User: What surface does this nanobody cover on its target, a haloacid dehalogenase from Fructobacillus?

Target: MSGKEYLIFDLDGTLVDSMPFWENLATELLHRHGIDQLPADLHDRIQTMTLTDSAVFIQELFALPVTAESLAQEMRALMDQHYRNDIPLKVGVYAYLQNAYQSGRKIVLATASSSVLAKDCLRRLKLLPFFDFVFFCEDVGQDKTQPTIYQAAARYFGQQPNKISVYEDALYAASTAKRAGFHLIGVYDHQSKKEWTDLQNLADETIDFATVVKGENK

Starting nanobody: EVQLLESGGGEVQPGGSLRLSCAASGFTLSNYYMSWYRQAPGKQREWVSEIRISGDTKYAESVKGRFTISRDNAKNTLYLQMSSLRAEDTAVYYCAKLIVYLGELHVSHWGQGTLVTVKP

Predicted complex (target, then binder):
């Protein structure tokens, strides 16, 4: 069992397999607008764009008869539906959280996702009872480029950062947590494998939940 | 491997000018949003300026009209031209490579920083 006695988990790419849905979002949008013949390089071009910039790009490229703002709103609504209905757990997450909970570890979530959608997702996936509290970037007023959400969790625990393990799959957020003095556990995510070597070099430990769960029964 | 190497910092009198450079390696700079941040002693790191993939630029209110972000794609280098410098501009300045994650911008890599000191 990796980690300290106090645990902070990220949601997206750490506990839930949301990245494929984000990667498919533009394709899904275009299919709904009757466009099934997509340029081979579309995904590569838009994966480095914000949701808003990608909506502008798509609107112009395909001459869609709606505003870029309307397309951006539609993409947000599609992702909202996926969090509520479709996005699955990553392999091994339930057993890992269950083992951590049963061992007496204190567990919170720190997420950039909206509070309503994150809670609906966790409830659907039966994860909500494992968490003492769920922290949202929207409530602390900063994204994970700043350590604010992790420091809020540390204050909740009444512990110094070096007594707390942060589970993150995203290099940028992991970097923030590490710089703020937290024990960092880098989580493998297939959709982020290009950054995996950098995350391994940064983290205090690494984990692939699917592999750990298979090994724990021996 | 991604590397960001800042240079051009130093001491300057109020009203003076400096040009900061950030030599990038391990990626093509023009394919990413790039930013400058700064951190004054005892303060949190704060956003200064951004250049978008399109070439469009954005600035913090505190630096508008005084700072100019630019890039040289052939040299894979980001610049920050600073003019009309003030004491409150004293900080370590960081080059930042941005990524999009869940539809929004975040810093994926930081340079080590270059110190700018504006004398009182």
């Amino acid at each position: 069992m990796s980690g300290k006695e106090y645990l902070i988990f990220d949601l997206d790419g750490t506990l839930v397999d949301s990245m494929p849905f984000w990667e498919n979002l533009a394709t899904e949008l275009l299919h709904r607008h009757g466009i099934d013949q997509l340029p081979a390089d579309l995904h590569d071009r838009i994966q480095t764009m914000t949701l808003t910039d990608s909506a502008v790009f798509i609107q112009e490229l395909f001459a869609l008869p709606v505003t870029a703002e309307s397309l951006a709103q539609e993409m947000r609504a599609l992702m909202d539906q996926h969090y509520r209905n479709d996005i699955p757990l990553k392999v091994g997450v339930y057993a890992y959280l269950q083992n951590a909970y049963q061992s007496g570890r204190k567990i919170v979530l720190a997420t950039a996702s909206s509070s309503v959608l994150a809670k609906d997702c966790l409830r659907r996936l039966k994860l909500l009872p494992f968490f003492d509290f769920v922290f949202f970037c929207e409530d602390v007023g900063q994204d994970k480029t700043q350590p604010t959400i992790y420091q809020a969790a540390a204050r909740y625990f009444g512990q110094q950062p070096n007594k707390i393990s942060v589970y993150e799959d995203a290099l940028y957020a992991a970097s923030t947590a590490k710089r703020a003095g937290f024990h960092l556990i880098g989580v493998y995510d297939h959709q982020s494998k290009k950054e995996w070597t950098d995350l391994q070099n940064l983290a205090d430990e690494t984990i692939d939940f699917a592999t750990v769960v298979k090994g724990e029964n021996k | 491997e991604v590397q960001l190497l800042e240079s051009g910092g130093g001491e300057v009198q109020p009203g003076g000018s400096l040009r900061l450079s950030c030599a990038a390696s391990g990626f093509t700079l023009s394919n990413y949003y790039m930013s400058w941040y700064r951190q004054a002693p005892g303060k949190q790191r704060e956003w200064v300026s951004e250049i978008r993939i399109s070439g469009d630029t954005k600035y913090a209110e505190s630096v508008k009209g005084r700072f100019t972000i630019s890039r040289d794609n052939a040299k894979n280098t980001l610049y920050l031209q600073m003019s009309s410098l003030r004491a409150e501009d004293t900080a370590v300045y960081y080059c930042a490579k941005l990524i999009v994650y869940l539809g929004e911008l975040h810093v994926s890599h930081w340079g080590q920083g270059t110190l700018v000191t504006v004398k009182p």

Expert: CDR3 reaches a site where the target's acidic Asp12 and Asp169 lie alongside Met19, Trp22 and Tyr172. All three CDRs also meet the target stretch from Thr48 to Asp53. Numbering is sequential along each chain, with no antibody scheme. All structures are computed models, and the binding effects are predicted from them, not measured.

User: What do L102F and H106Q do in CDR3?

Expert: Their predicted effect is strongly negative. The binder's Leu102 rests against target Asp12, Met19 and Trp22, while its His106 hydrogen-bonds to Asp143 and Tyr172. The mutant cannot be placed reliably, so its contacts offer no explanation.

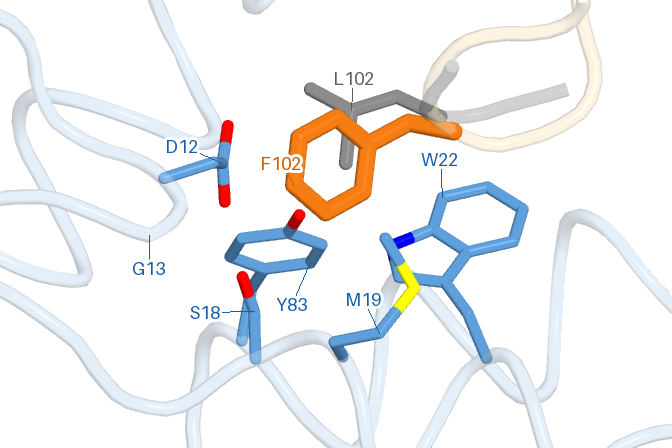
L102F near target Asp12, Met19 and Trp22, with the old side chain gray, the new one orange and target residues blue. These views use one predicted model apiece and draw its polar contacts as dashes; some don't hold up in repeat predictions, and the text doesn't count them.

User: How about Y101N with H106Y?

Expert: The predicted effect is neutral, so the parent sequence stays. Binder Asn101 keeps contact with target Tyr172 but loses tyrosine's hydrogen bonds to Asp169 and the Asp12 backbone. Binder Tyr106 lies against Asp143, Thr145 and Tyr172 without histidine's hydrogen bonds. The substitutions may each matter little, or may offset one another.

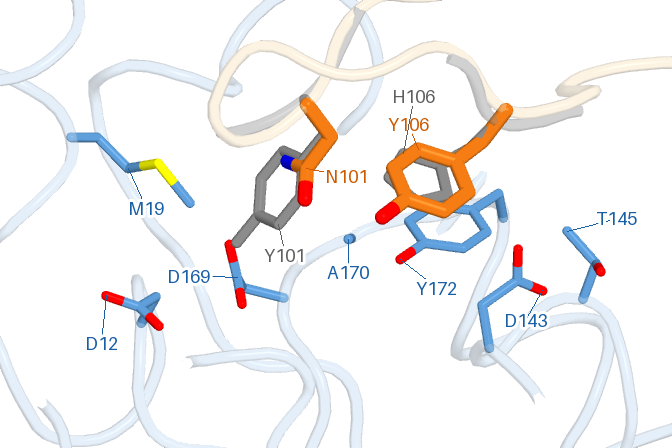
Y101N and H106Y with target Asp12, Asp143, Asp169 and Tyr172.

User: And Y101R alone?

Expert: Here the predicted effect is positive. Arginine preserves the hydrogen bond to the target's Asp12 backbone and the packing against Met19 and Ala170, and forms salt bridges with Asp10 and Asp169. A long, positively charged side chain probably suits this acidic site. This mutant becomes the parent sequence.

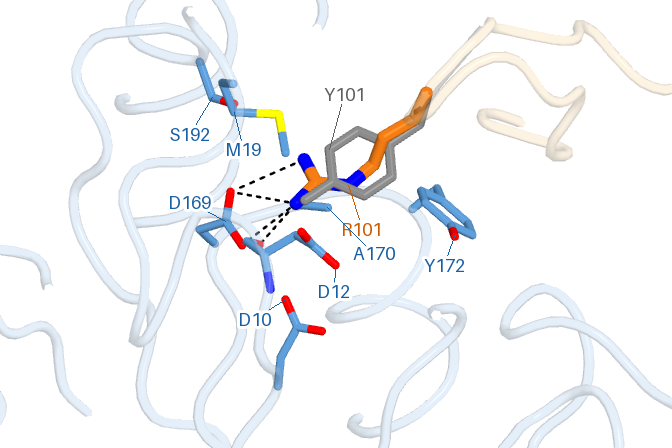
Y101R among target Asp10, Asp12 and Asp169.

User: What follows from I53W and L102M?

Expert: The pair has a positive predicted effect, and both are carried forward. In CDR2, Ile53 touches target Thr48, whereas tryptophan lies against Met49. Binder Met102 keeps leucine's partners, and Arg101 loses its bridge to target Asp10. A broad ring or a flexible methionine may fit better, but neither can be credited separately.

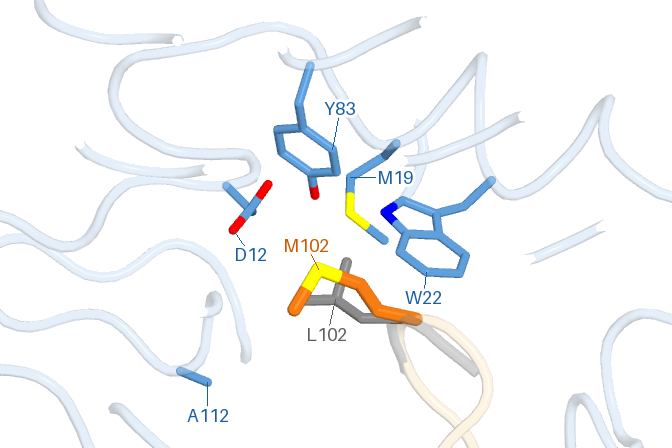
L102M beside target Asp12, Met19 and Trp22.

User: What about R101K, M102L, G103F and H106Y together?

Expert: The prediction is strongly negative, with no dependable placement of the mutant. In the parent sequence, Arg101 pairs with target Asp169 and Gly103 bonds backbone to backbone with target Leu51. Lysine's shorter reach or phenylalanine's bulk might interfere, but the cause is unresolved.

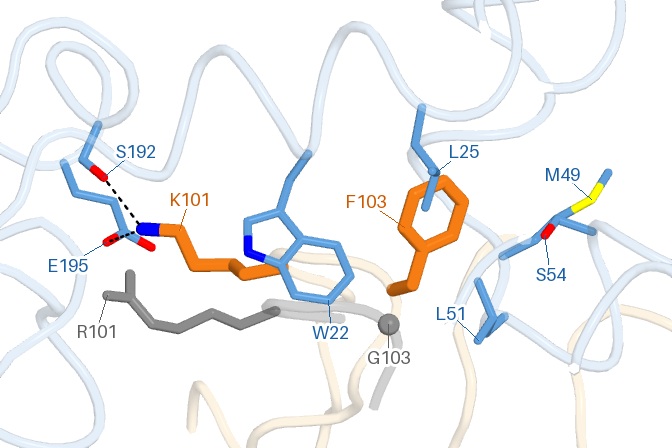
G103F and R101K with target Trp22, Leu51, Ser192 and Glu195.

User: What does Y33F do in CDR1?

Expert: It has a large negative predicted effect. Binder Tyr33 lies against target Met49 and Thr50 and hydrogen-bonds to Asp53 and the Thr50 backbone. Phenylalanine only grazes Thr48 and Asp53, suggesting that the hydroxyl holds the ring in place. Among other changes, binder His106 loses its bond to target Asp143, and binder Arg45 approaches the like-charged target Arg179.

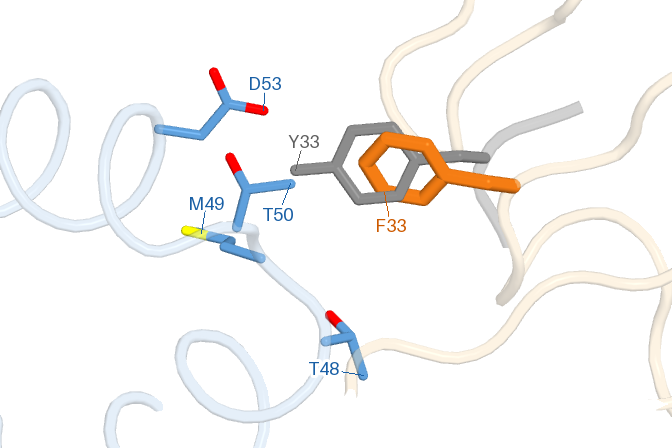
Y33F beside target Met49, Thr50 and Asp53.

User: And N31D, S54D, D56E and I99T?

Expert: The predicted effect is positive, and all four join the parent sequence. Asp31 in CDR1 just brushes target Thr48, CDR2 positions 54 and 56 have no stable contact before or after, and position 99 in CDR3 gives up a faint touch on target Tyr172. Binder Arg52 gains packing against its salt-bridge partner, Asp53, but the contacts do not clearly explain the improvement.

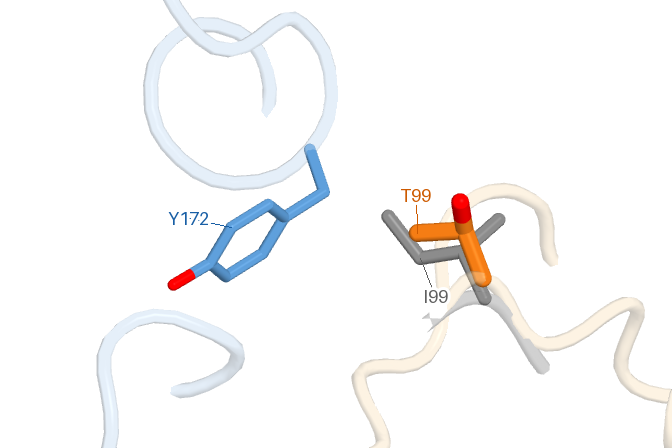
I99T near target Tyr172.

User: How does W53A fare?

Expert: Its predicted effect is negative. Binder Trp53 now covers target Met49 and Asp53, while alanine makes no lasting contact. Binder Tyr33 also loses its bond to the Thr50 backbone, so the large ring may support nearby interactions.

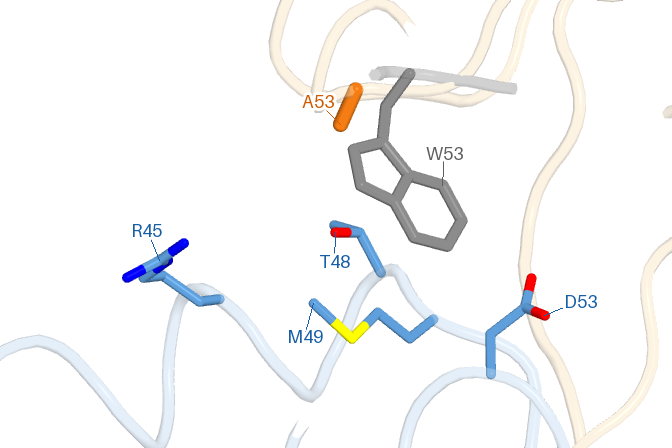
W53A with target Thr48, Met49 and Asp53.

User: What about Y33S?

Expert: This too is negative in the predictions. Serine loses tyrosine's packing and hydrogen bonds, and binder Arg52 stops packing against target Asp53. A hydroxyl on so short a side chain presumably cannot reach, though that does not explain why phenylalanine fares worse.

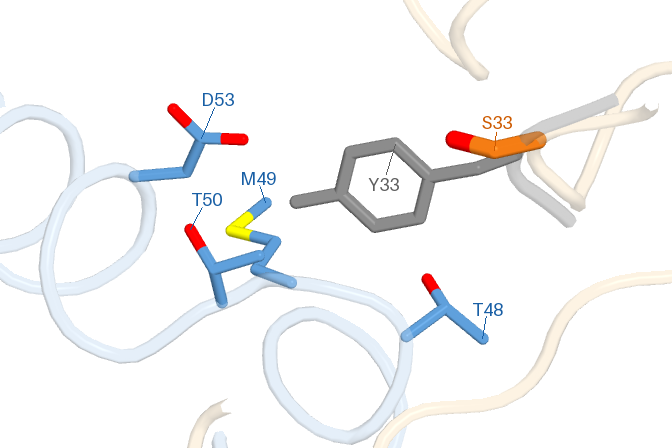
Y33S near target Met49, Thr50 and Asp53.

User: What happens with V100H and V107F in CDR3?

Expert: A strongly negative effect is predicted. Binder Val100 sits against target Thr48, Met49 and Thr50. Histidine trades Thr50 for Gln47, bonding to its backbone, while binder Phe107 meets Thr145. The nanobody shifts position, perhaps to accommodate the added bulk.

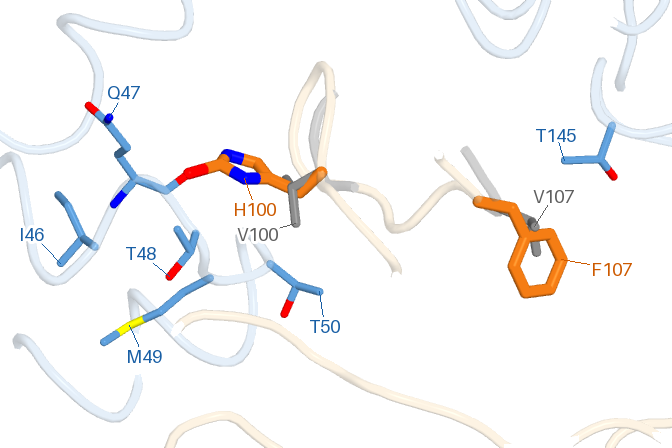
V100H and V107F with target Gln47, Thr48, Met49 and Thr145.

User: And Y33T, R101G, S108F and H109W?

Expert: Together their predicted effect is strongly negative, and no reliable arrangement emerges. In the parent sequence, Ser108 and His109 only skim target Tyr172 and Leu171, respectively. Removing the well-connected Tyr33 and Arg101 side chains is a plausible cause, though none is isolated.

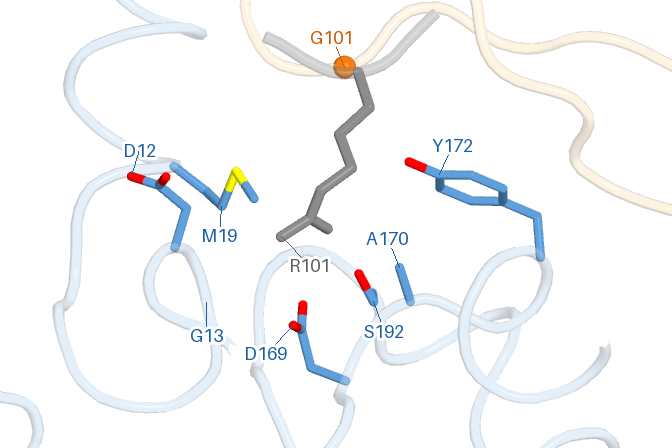
R101G with target Asp12, Met19 and Asp169.

User: What do W53I, R101Y, M102L and H106Y give?

Expert: They give a large negative predicted effect. Binder Ile53 touches target Thr48 instead of Met49 and Asp53, and Tyr101 replaces the salt bridge to Asp169 with a hydrogen bond. Binder Leu102 keeps methionine's partners, while Tyr106 lacks the bonds to Asp143 and Tyr172. Several losses may add up.

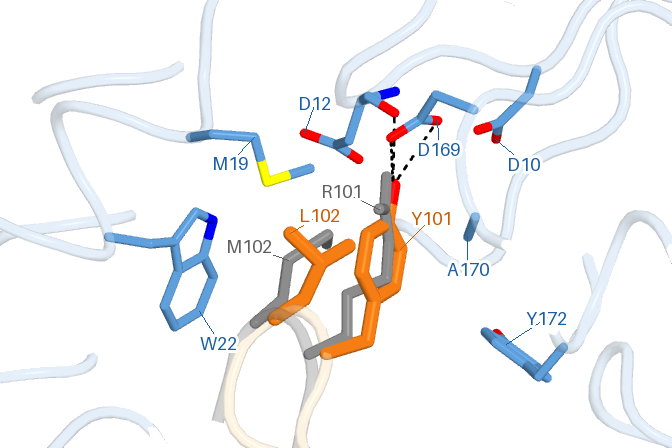
R101Y and M102L among target Asp12, Met19, Trp22 and Asp169.

User: How about Y33N, W53V, G103Q and H106I?

Expert: The net predicted effect is negative. Binder Asn33 and Val53 lose steady contact, and Ile106 touches target Tyr172 without histidine's hydrogen bonds. Binder Gln103 retains the backbone bond to target Leu51, adding packing against Trp22 and Leu51 and a hydrogen bond to target Ser54. A side chain seems to fit there, but any benefit is hidden by the other substitutions.

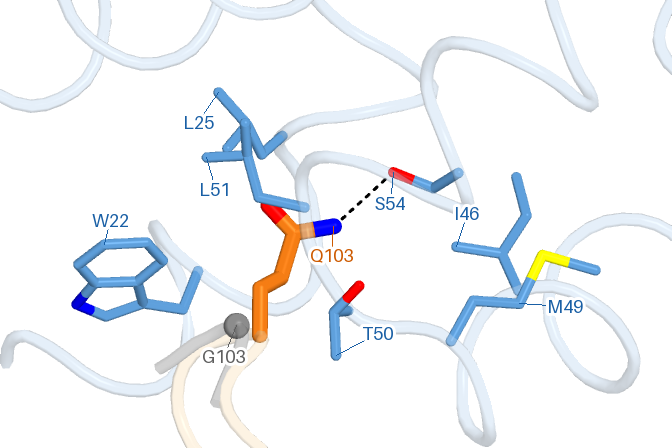
G103Q beside target Trp22, Leu51 and Ser54.

User: What does V107F do by itself?

Expert: On its own, it has a negative predicted effect. Valine lightly touches target Thr145 and Tyr172, while phenylalanine settles against Thr145, which does not explain the decline. The drop is smaller than when V100H accompanies it, suggesting that histidine adds its own cost.

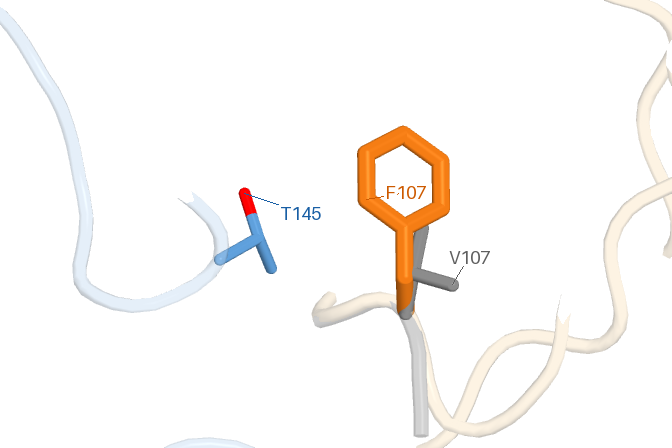
V107F next to target Thr145.

User: And just W53I with R101Y?

Expert: The prediction is strongly negative. Isoleucine again exchanges target Met49 and Asp53 for Thr48, and tyrosine cannot form the salt bridge to Asp169. Binder Arg52 also loses its packing against Asp53. These reversions are enough for a large loss even with Met102 and His106 retained.

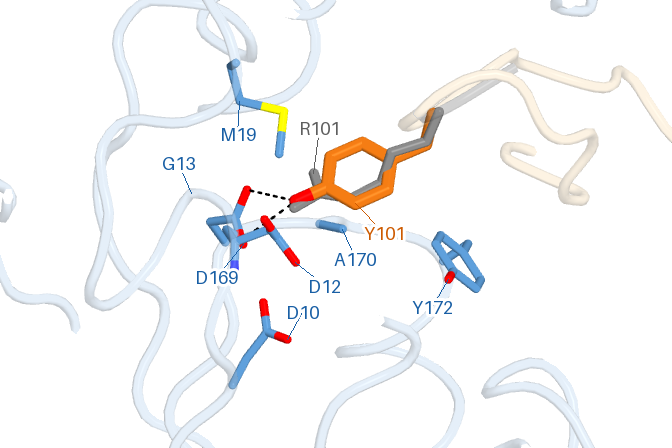
R101Y with target Asp12, Asp169 and Tyr172.

User: What if W53I comes with V107S?

Expert: Again the predicted effect is large and negative. Binder Ser107 keeps valine's faint contacts, while Ile53 moves to target Thr48 and binder Arg52 loses its packing. Losing tryptophan probably contributes, but serine's share is unknown.

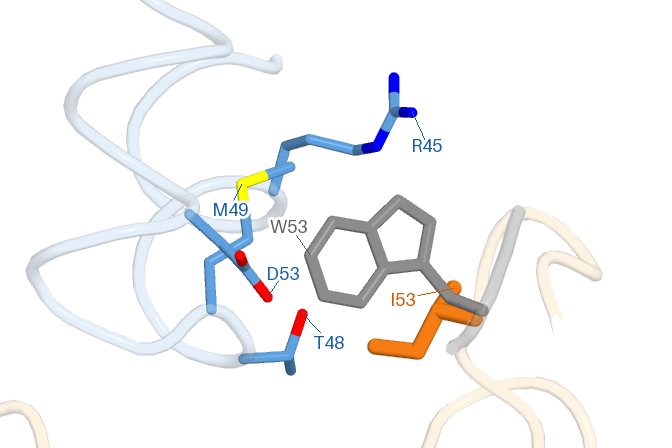
W53I near target Thr48, Met49 and Asp53.

User: What about D31L, W53M, R101F and M102I?

Expert: This mutant's predicted effect is strongly negative. Binder Leu31 gains a backbone hydrogen bond to target Thr48, Met53 lies against Thr48 and Met49, and Ile102 adds Ala112 to methionine's partners. Binder Phe101 occupies the acidic site with neither the Asp169 salt bridge nor the Asp12 backbone bond, a likely cost that is not isolated here.

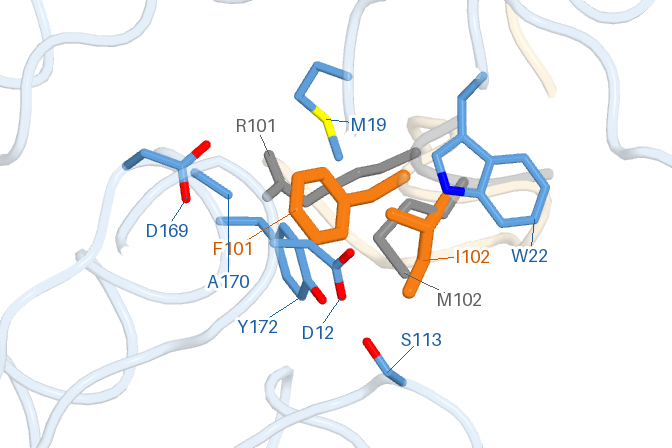
R101F and M102I among target Asp12, Met19, Trp22 and Asp169.

User: Which design comes out best overall?

Expert: It is the parent sequence carrying N31D, I53W, S54D, D56E, I99T, Y101R and L102M. Its predicted binding is far better than the starting nanobody's, and its interface is modelled with confidence.

Final nanobody: EVQLLESGGGEVQPGGSLRLSCAASGFTLSDYYMSWYRQAPGKQREWVSEIRWDGETKYAESVKGRFTISRDNAKNTLYLQMSSLRAEDTAVYYCAKLTVRMGELHVSHWGQGTLVTVKP

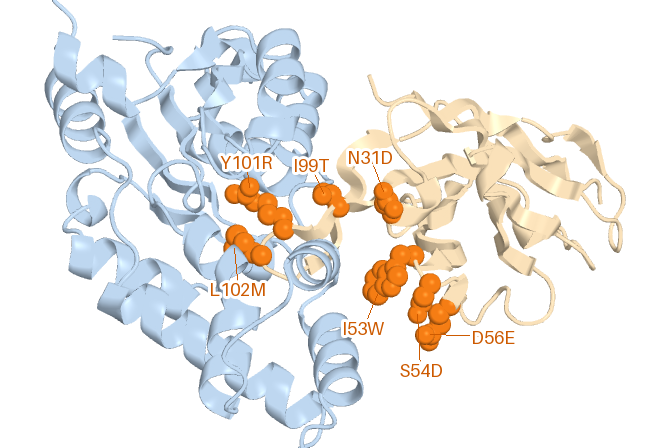
The final complex, with the target pale blue, the binder pale orange and side chains that differ from the start as orange spheres.

User: So what does this target want from a binder?

Expert: The predictions favor arginine at binder position 101, pairing with target Asp169 and bonding to the Asp12 backbone. Beside it, they favor a hydrophobic side chain such as methionine at 102 against target Met19 and Trp22, and a backbone at 103 able to bond with Leu51. Binder His106 supplies hydrogen bonds to Asp143 and Tyr172, though its importance is never isolated.

Along the target's Thr48 to Asp53 stretch, they favor tyrosine at binder position 33, with both ring and hydroxyl, a broad tryptophan at 53 and a compact valine at 100. Binder Arg52 and Leu105 also contact this stretch but are never varied.

They disfavor removing the hydroxyl at 33, shrinking 33 or 53, and placing phenylalanine at 107, and probably also losing the charge at 101 or adding bulk at 100. Extra contacts alone do not ensure better predicted binding.